# Designing a nanobody against RimI

The target is the ribosomal protein S18 acetylase RimI from Georgenia.

Target sequence: MGTVRTVEVRAVDPADTERLGRVLAEAYVSGAVIGPEDGYARDLRDVAGRLPHVVAVLAAYDGEEVLGGLTLTEAGTPEAEVAVAGELEIRMLAVAPQHQGRKVSLALLAAAEELGRAGGYDALVLSSLPAMSAAHRVYQRYGFDRVVERDWVADWDPQALADGTAPTLSVYRLPLEEPS

Starting nanobody, numbered sequentially along the chain: QVQLVESGGGLVQAGDSLRLSCAASGRTPIVFQQGWFRQALGKEREFVAVIRILGGDTYYTDSVKGRFTISRDNAKNTVYLQMNSLKPEDTAVYYCARSRDDDLDLFPDERYYDYWGQGTQVTVSS

The predicted pose of the binder on its target:
């Protein structure tokens, strides 16, 4: 049954934080980015817990249905990984598996860009794991620049870091200032 | 901290048009709604118009519908109020305002807005 859907992005409604958390965690697990028992799945689910510590959490809606979301953060906060002053950082971007291949991720990125411009930020920035090839294609198509010199080795697993098995994350940046 | 600066006010005659602008200095906290309020001499400050950042939806008080248009420049941190067919009843100090909240049920309530400009006078003579 094919119905035309309208995607609306807004700040996550406090009543939807648990539902958004499940969507985010399920998207990462079903995409094989993390295993079902990975501790990061708990971090993804805990939308309510991160709200006081981030700039915003956005959710994409079709009516009452939550389709996906992302977290916006900035330099000097616990949730920022790569942002420097003036940058708005995207974390935890995911779309429910049954809605992937649609315009949902592009709508979420467009909302982040709109908010960043309205707030006078210099750029959007994000990091992506090497295995997330579909995400890399989305960022490139959207217009993000690959910023190889800012790539970094994951430091959240001390054993993997010590063993030399920690992945290197790819940094992408989208300038928000218009050249003169 | 956040400085919002209105411009474009002035003295005009009934039937004329004016365009108000509101710009922010530097980087500001993320906001979801940008709007305009006005206060006539001896009256309470009242809602005029608001634009939602995400999606661009607009809402107006009844007395200005069809005459005023709120808009924003996505490339600039600026919001506009185009005021056409001005009436003496539109005489007021006009304030721009911004809200960190994305709750569309509360937009007419001035207590919902976190950042305010200093105001610009619009005077419409008959």
């Amino acid at each position: 049954m094919g119905t035309v859907r309208t995607v609306e992005v807004r700040a996550v409604d406090p009543a939807d934080t648990e539902r958004l958390g499940r969507v985010l965690a399920e998207a990462y697990v079903s995409g094989a980015v993390i295993g079902p028992e990975d501790g990061y799945a708990r971090d993804l689910r805990d939308v309510a817990g991160r709200l006081p510590h981030v700039v915003a959490v956005l959710a994409a809606y079709d009516g009452e249905e939550v389709l996906g979301g992302l977290t916006l953060t900035e330099a000097g906060t616990p949730e920022a990984e790569v942002a420097v002053a003036g940058e708005l950082e995207i974390r935890m971007l995911a779309v429910a598996p049954q809605h992937q291949g649609r315009k949902v991720s592009l709508a979420l990125l467009a909302a982040a860009e709109e908010l960043g411009r309205a707030g006078g930020y210099d750029a959007l920035v994000l990091s992506s794991l090497p295995a997330m090839s579909a995400a890399h294609r989305v960022y490139q198509r959207y217009g993000f620049d690959r910023v190889v010199e800012r790539d970094w080795v994951a430091d959240w697993d001390p054993q993997a870091l010590a063993d030399g098995t920690a992945p290197t994350l790819s940094v992408y940046r989208l300038p928000l200032e218009e050249p003169s | 901290q956040v400085q919002l600066v209105e411009s474009g006010g002035g003295l005009v005659q009934a039937g004329d048009s004016l365009r108000l602008s509101c710009a922010a200095s530097g980087r500001t906290p993320i906001v979801f709604q940008q709007g305009w309020f006005r206060q006539a001499l001896g009256k309470e400050r009242e809602f005029v118009a608001v634009i939602r950042i995400l999606g661009g939806d607009t809402y107006y008080t009844d007395s200005v519908k069809g005459r005023f248009t709120i808009s924003r420049d996505n490339a600039k941190n600026t919001v506009y109020l185009q005021m056409n067919s001005l009436k003496p009843e539109d005489t007021a100090v006009y304030y721009c305002a911004r809200s960190r909240d994305d709750d569309l049920d509360l937009f007419p309530d001035e207590r919902y807005y976190d950042y305010w400009g200093q105001g610009t006078q619009v005077t419409v003579s008959s």

All structures and binding changes described here are computational predictions, not experimental observations.

## 1. T28P+V31Q+G55P+D102S

This mutant scores far below the starting design. In the original, Thr28 of CDR1 makes a main-chain hydrogen bond with target Gly119, and Asp102 of CDR3 bonds to the backbone of target Ala11. Binder Val31 and Gly55 only graze target Leu115 and Glu114, respectively. The mutant cannot be placed reliably on the target. The prolines may distort the binding loops, but no single mutation can be blamed.

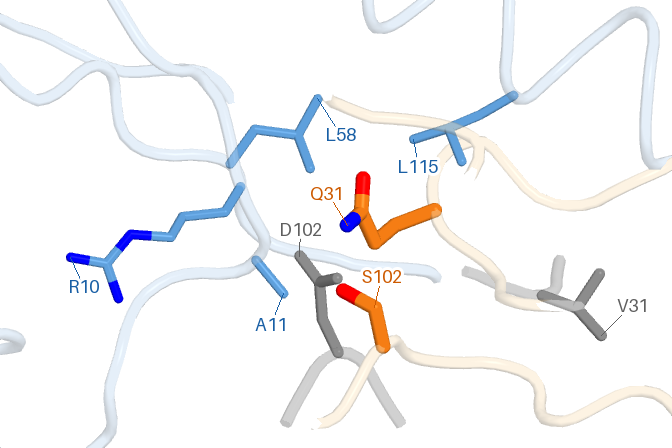
D102S and V31Q overlaid on the earlier pose, with old side chains in gray, new ones in orange, and target Arg10, Ala11, Leu58 and Leu115 in blue. Only one of the repeated predictions is pictured each time, with dashes for its possible hydrogen bonds; a bond that most other predictions lack is treated as absent in the text.

## 2. D101K

With D101K the modelled interaction gets stronger, and this mutant becomes the current lead. Neither aspartate nor lysine at this CDR3 position keeps a steady contact with the target. The charge reversal could alter longer-range electrostatics or loop shape, but the contacts do not explain the gain.

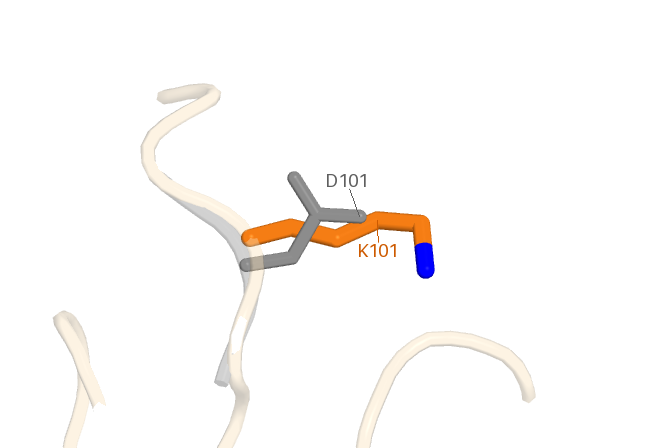
D101K, with no target residue near enough to draw.

## 3. D102W

D102W is expected to hurt relative to the current lead. Asp102 in CDR3 rests against target Arg10 and hydrogen-bonds to the backbone of target Ala11, whereas tryptophan keeps only the packing. In CDR2, Arg52 and Leu54 also lose their hold on target Val9. A carboxylate can accept a hydrogen bond from a backbone amide and an indole is no substitute, which probably makes aspartate the better match for this strand.

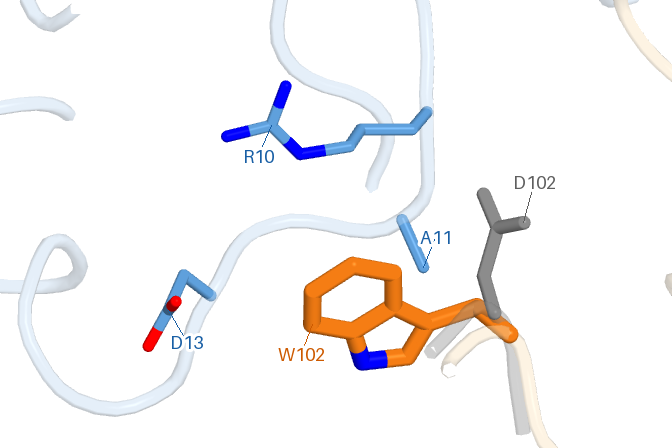
D102W beside target Arg10, Ala11 and Asp13.

## 4. L54F

The calculation strongly disfavors L54F. Leu54 of CDR2 lies between a strand and a helix of the target, touching Val9 on the former and Ala111 and Leu115 on the latter. With phenylalanine, no dependable pose emerges. Both side chains are hydrophobic, so the likely difficulty is the bulk and rigid shape of the ring.

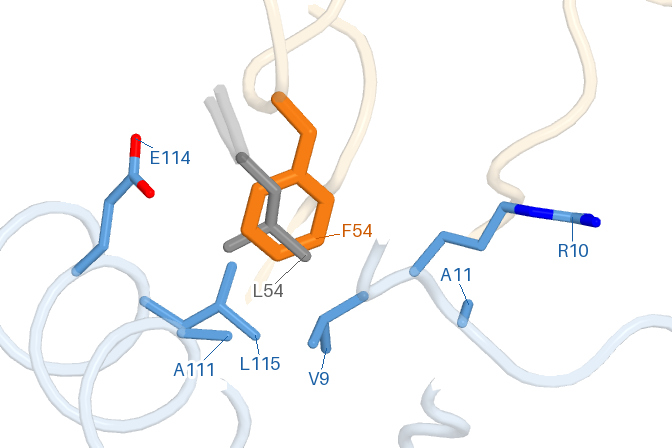
L54F with target Val9, Ala111, Glu114 and Leu115.

## 5. P29G

The predicted effect of P29G is positive, and it joins D101K in the current lead. Pro29 in CDR1 has no lasting target contact, but Gly29 forms a main-chain hydrogen bond with target Gly119, at the end of the helix. Binder Ile30 also gains packing against target Leu88, while the salt bridge from framework Arg72 to target Glu114 is lost. Replacing proline frees the backbone and restores an amide hydrogen, which plausibly lets the loop settle against the helix end.

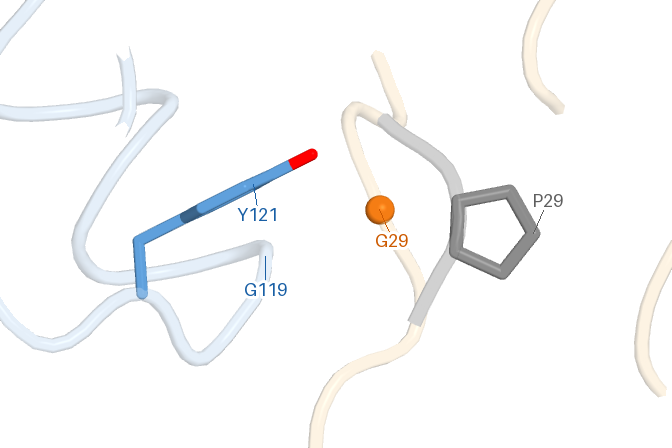
P29G near target Gly119 and Tyr121.

## 6. L54V

L54V scores about level with the current lead and is not kept. Valine retains leucine's packing against target Val9, Ala111 and Leu115 but no longer reaches target Glu114, and framework Arg72 now touches target Ala118. A smaller aliphatic side chain seems sufficient for this hydrophobic patch.

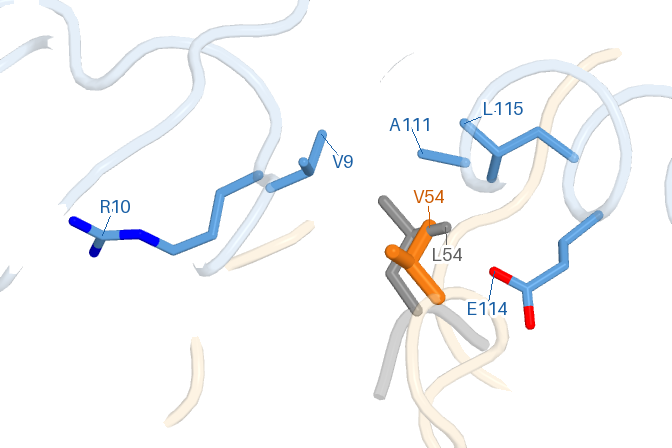
L54V among target Val9, Ala111, Glu114 and Leu115.

## 7. Q33Y

Q33Y leaves the modelled interaction essentially unchanged, so the current lead stands. Neither glutamine nor tyrosine at this CDR1 position engages the target steadily. Binder Ile53 loses its contact with target Glu114, apparently at little cost.

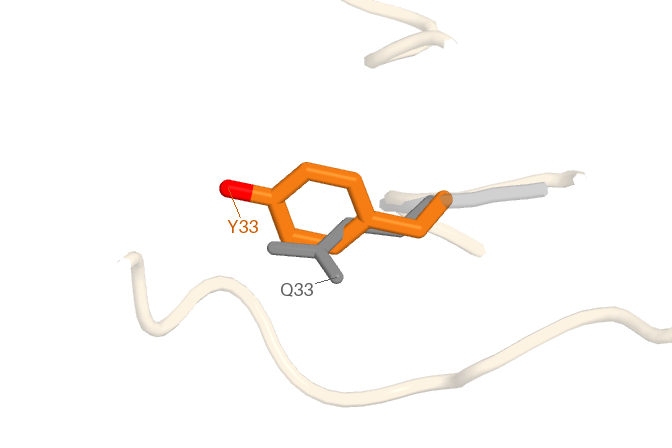
Q33Y, with no target residue within drawing distance.

## 8. I30V+Q33Y+F107V+E110P

The calculation favors this combination, and all four mutations pass into the current lead. In CDR1, Val30 keeps isoleucine's hydrophobic contacts with target Val55, Leu88 and Leu115 but gives up target Tyr121. Binder position 33 and CDR3 positions 107 and 110 have no persistent target contact before or after. In CDR2, Ile53 loses target Glu114 and Leu54 loses target Val9.

These losses do not account for an improvement. A change in loop conformation might, but the credit cannot be assigned: only Q33Y has been tested alone, and it is neutral.

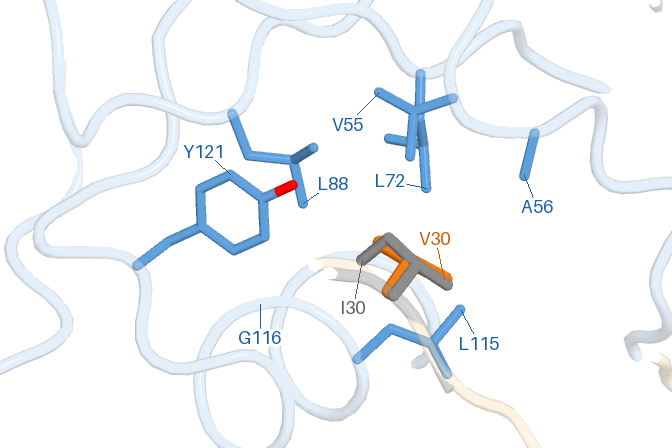
I30V with target Val55, Leu88, Leu115 and Tyr121.

## 9. G26L+T28I+R52H+G55K

Here the modelled interaction gets much weaker. In CDR1, Gly26 brushes target Gly119 and Gly120, while Leu26 finds no steady partner. Binder Ile28 preserves threonine's main-chain bond to target Gly119 and adds packing there. In CDR2, His52 loses the hydrogen bond that arginine makes to the backbone of target Val9, and position 55 trades a glancing contact with target Glu114 for a salt bridge to target Glu8. Framework Asn74 also gains a hydrogen bond to target Glu114.

New contacts evidently do not guarantee a better prediction. Losing the long reach of binder Arg52 is a plausible cost, though this mutant does not isolate it.

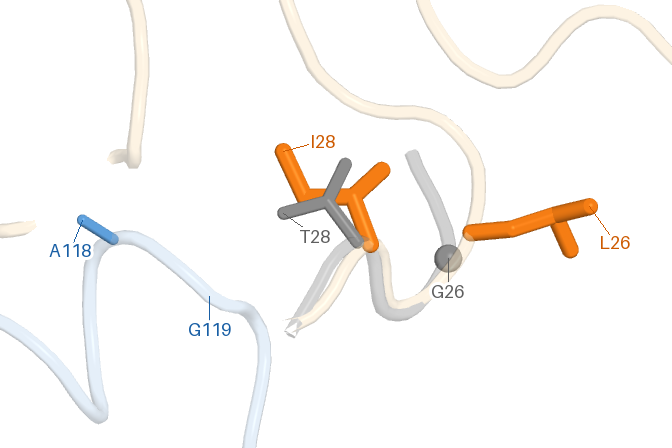
T28I and G26L near target Ala118 and Gly119.

## 10. V31L

V31L scores below the current lead. Valine and leucine at this CDR1 position both merely skim target Leu115, and binder Ile53 regains its contact with target Glu114. The contacts offer no clear cause, although the longer side chain might disturb the loop itself.

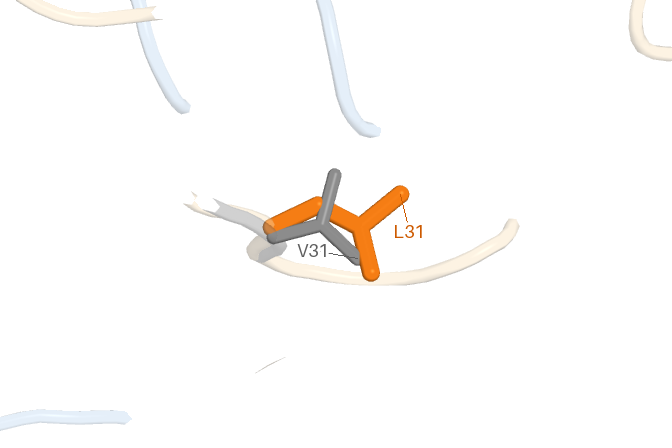
V31L, with no target residue close enough to show.

## 11. R27P

R27P is expected neither to help nor to hurt, and is not adopted. Arg27 in CDR1 lies against Gly120 and Tyr121 in the target loop that follows the helix. Proline keeps only the glycine contact, but binder Val30 picks up target Tyr121 and binder Ile53 picks up target Glu114, which may compensate.

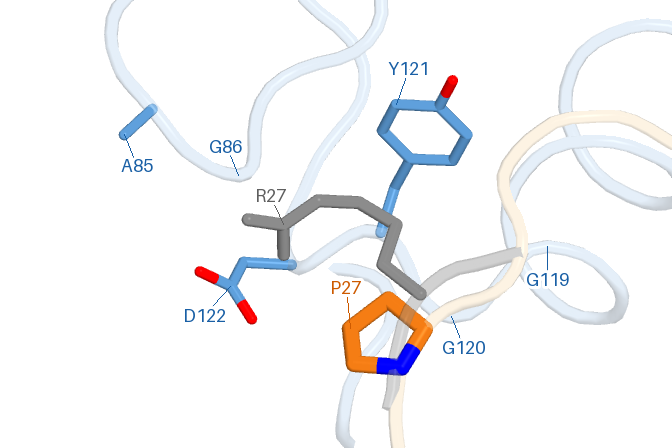
R27P facing target Gly86, Gly120, Tyr121 and Asp122.

## 12. R27Y

The predicted effect of R27Y is about neutral, and arginine stays. Tyrosine holds on to target Tyr121 while losing target Gly120, and binder Val30 also reaches target Tyr121. The positive charge at binder position 27 appears dispensable.

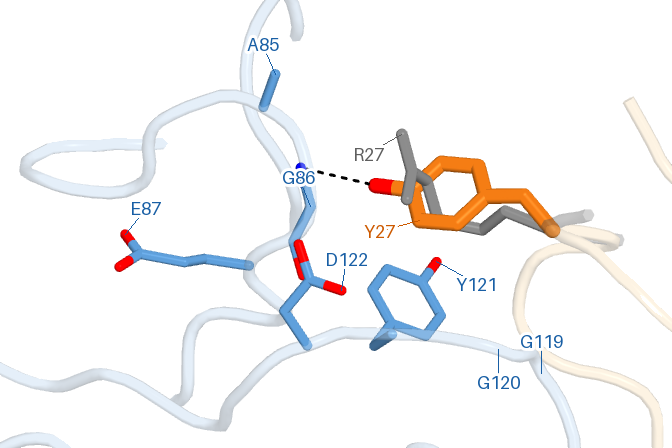
R27Y alongside target Gly86, Gly120, Tyr121 and Asp122.

## 13. G26F+T28I+I53R+L54F

This mutant is heavily disfavored by the calculation. In the current lead, CDR2 covers the target helix, with Ile53 on target Leu115 and Ala118, and Leu54 on target Ala111, Glu114 and Leu115. Binder Gly26 grazes the helix end, where binder Thr28 bonds to target Gly119. The mutant has no trustworthy pose for comparison. A charge and a bulky ring could spoil this largely nonpolar fit, but the CDR1 mutations may also contribute.

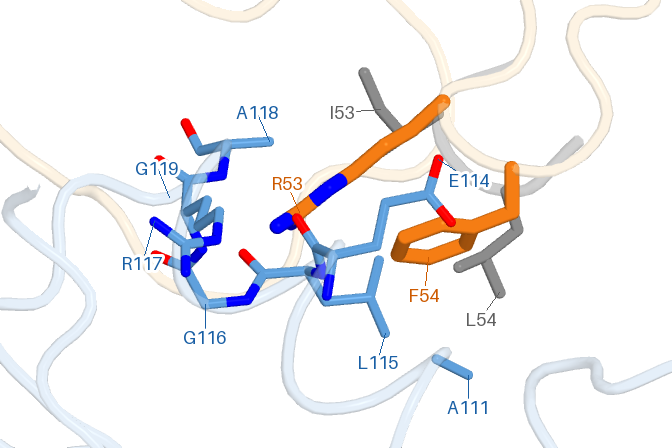
L54F and I53R superimposed on the earlier pose, with target Ala111, Glu114, Leu115 and Ala118.

## 14. R98W

R98W scores much like the current lead and is not carried forward. Arg98 in CDR3 hydrogen-bonds to the backbone of target Ala118, a residue that tryptophan hardly reaches. Meanwhile, binder Ile53 gains packing against target Glu114, and binder Leu54 against target Val9. Either the bond contributes little or the extra packing offsets its loss.

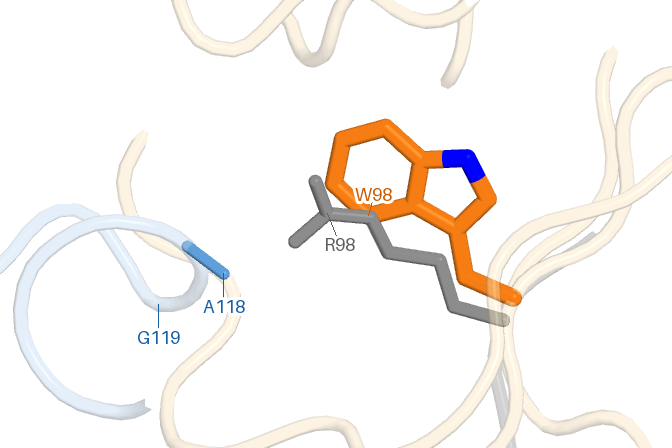
R98W near target Ala118 and Gly119.

## 15. L54K

L54K has a large negative predicted effect. Leucine sits against target Ala111, Glu114 and Leu115, whereas the lysine mutant cannot be positioned with confidence. Although target Glu114 is a potential salt-bridge partner, the surroundings are mostly hydrophobic, and stripping water from a charged amine there is probably too costly.

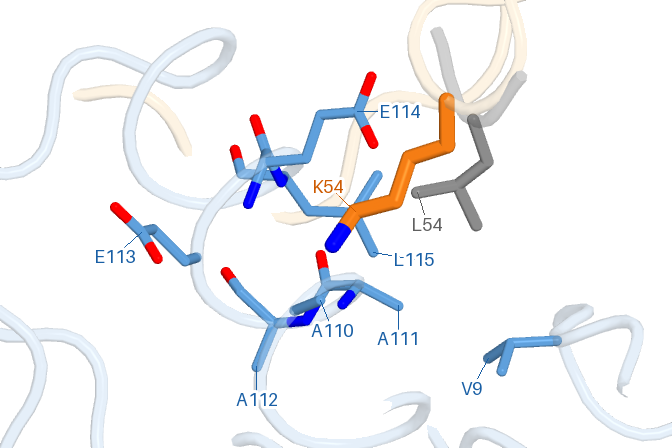
L54K laid over the earlier pose, with target Val9, Ala111, Glu114 and Leu115.

## 16. L54F

Repeated on the current lead, L54F makes the modelled interaction weaker and is again dropped. This time there is a pose to inspect: the ring keeps target Ala111 and Glu114 and adds target Val9 and Ala110, but loses target Leu115. Leucine and valine both touch that residue, suggesting that a branched aliphatic side chain seats better here than a flat ring.

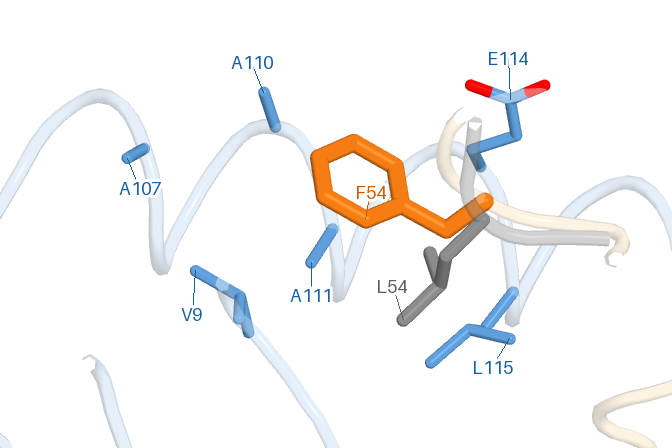
L54F among target Val9, Ala110, Ala111, Glu114 and Leu115.

## 17. R27T

The calculation is about indifferent to R27T, so the current lead is retained. Threonine preserves arginine's packing against target Gly120 and Tyr121 and adds a hydrogen bond to the backbone of that glycine. The new bond may simply replace one with water, bringing little net benefit.

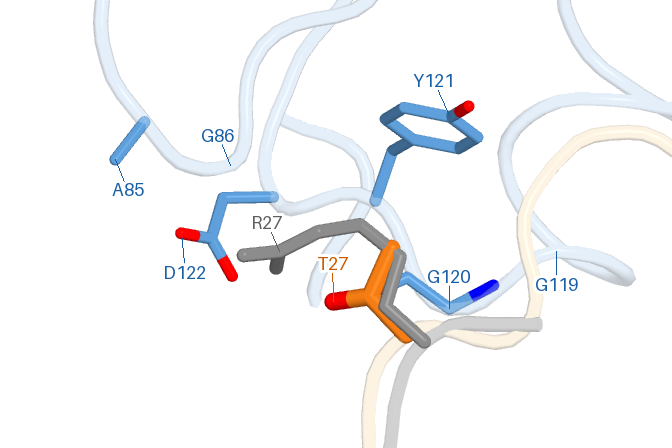
R27T next to target Gly86, Gly120, Tyr121 and Asp122.

## The final design

The best design is mutant 8, which carries P29G+I30V+Q33Y+D101K+F107V+E110P. It scores far above the starting nanobody, and its interface is predicted with confidence.

Final sequence: QVQLVESGGGLVQAGDSLRLSCAASGRTGVVFYQGWFRQALGKEREFVAVIRILGGDTYYTDSVKGRFTISRDNAKNTVYLQMNSLKPEDTAVYYCARSRKDDLDLVPDPRYYDYWGQGTQVTVSS

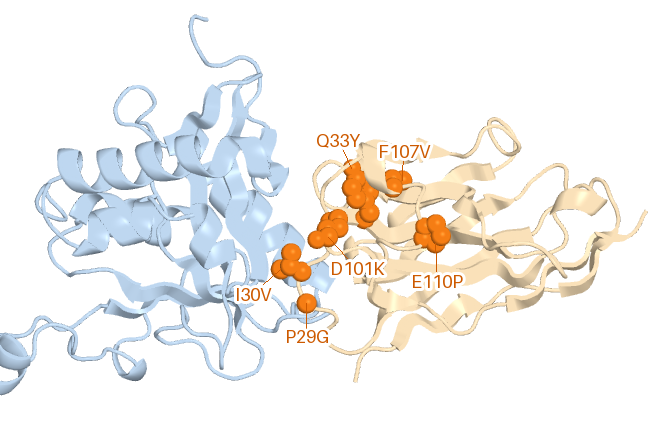
The final complex, with the target in pale blue, the binder in pale orange, and side chains that differ from the start as orange spheres.

## What this target wants from a binder

The predictions favor hydrophobic cover around target Leu115, supplied by binder Val30, Phe32, Ile53 and Leu54. Binder Val30 extends this to target Val55 and Leu88, and binder Phe32, which is never mutated, to target Ala11 and Leu58. The preference is clearest at binder position 54, where leucine or valine serves and phenylalanine or lysine is disfavored.

Around this patch, the favored designs hydrogen-bond to the target's backbone. The main chain of binder Thr28 and Gly29 engages target Gly119, with glycine preferred to proline at 29. Binder Arg52 and Asp102 reach target Val9 and Ala11, respectively, and aspartate is preferred to tryptophan at 102. Binder Asn77 and Arg98 bond to target Ala118, although tryptophan can replace that arginine.

Binder position 27 tolerates varied side chains without gain. Positions with little or no contact can still matter, as lysine is favored over aspartate at binder position 101 and valine over leucine at 31. Above all, the predictions argue against an aromatic ring or a positive charge at binder position 54, and suggest caution with mutations that give up the bonds to the target's Val9–Ala11 strand.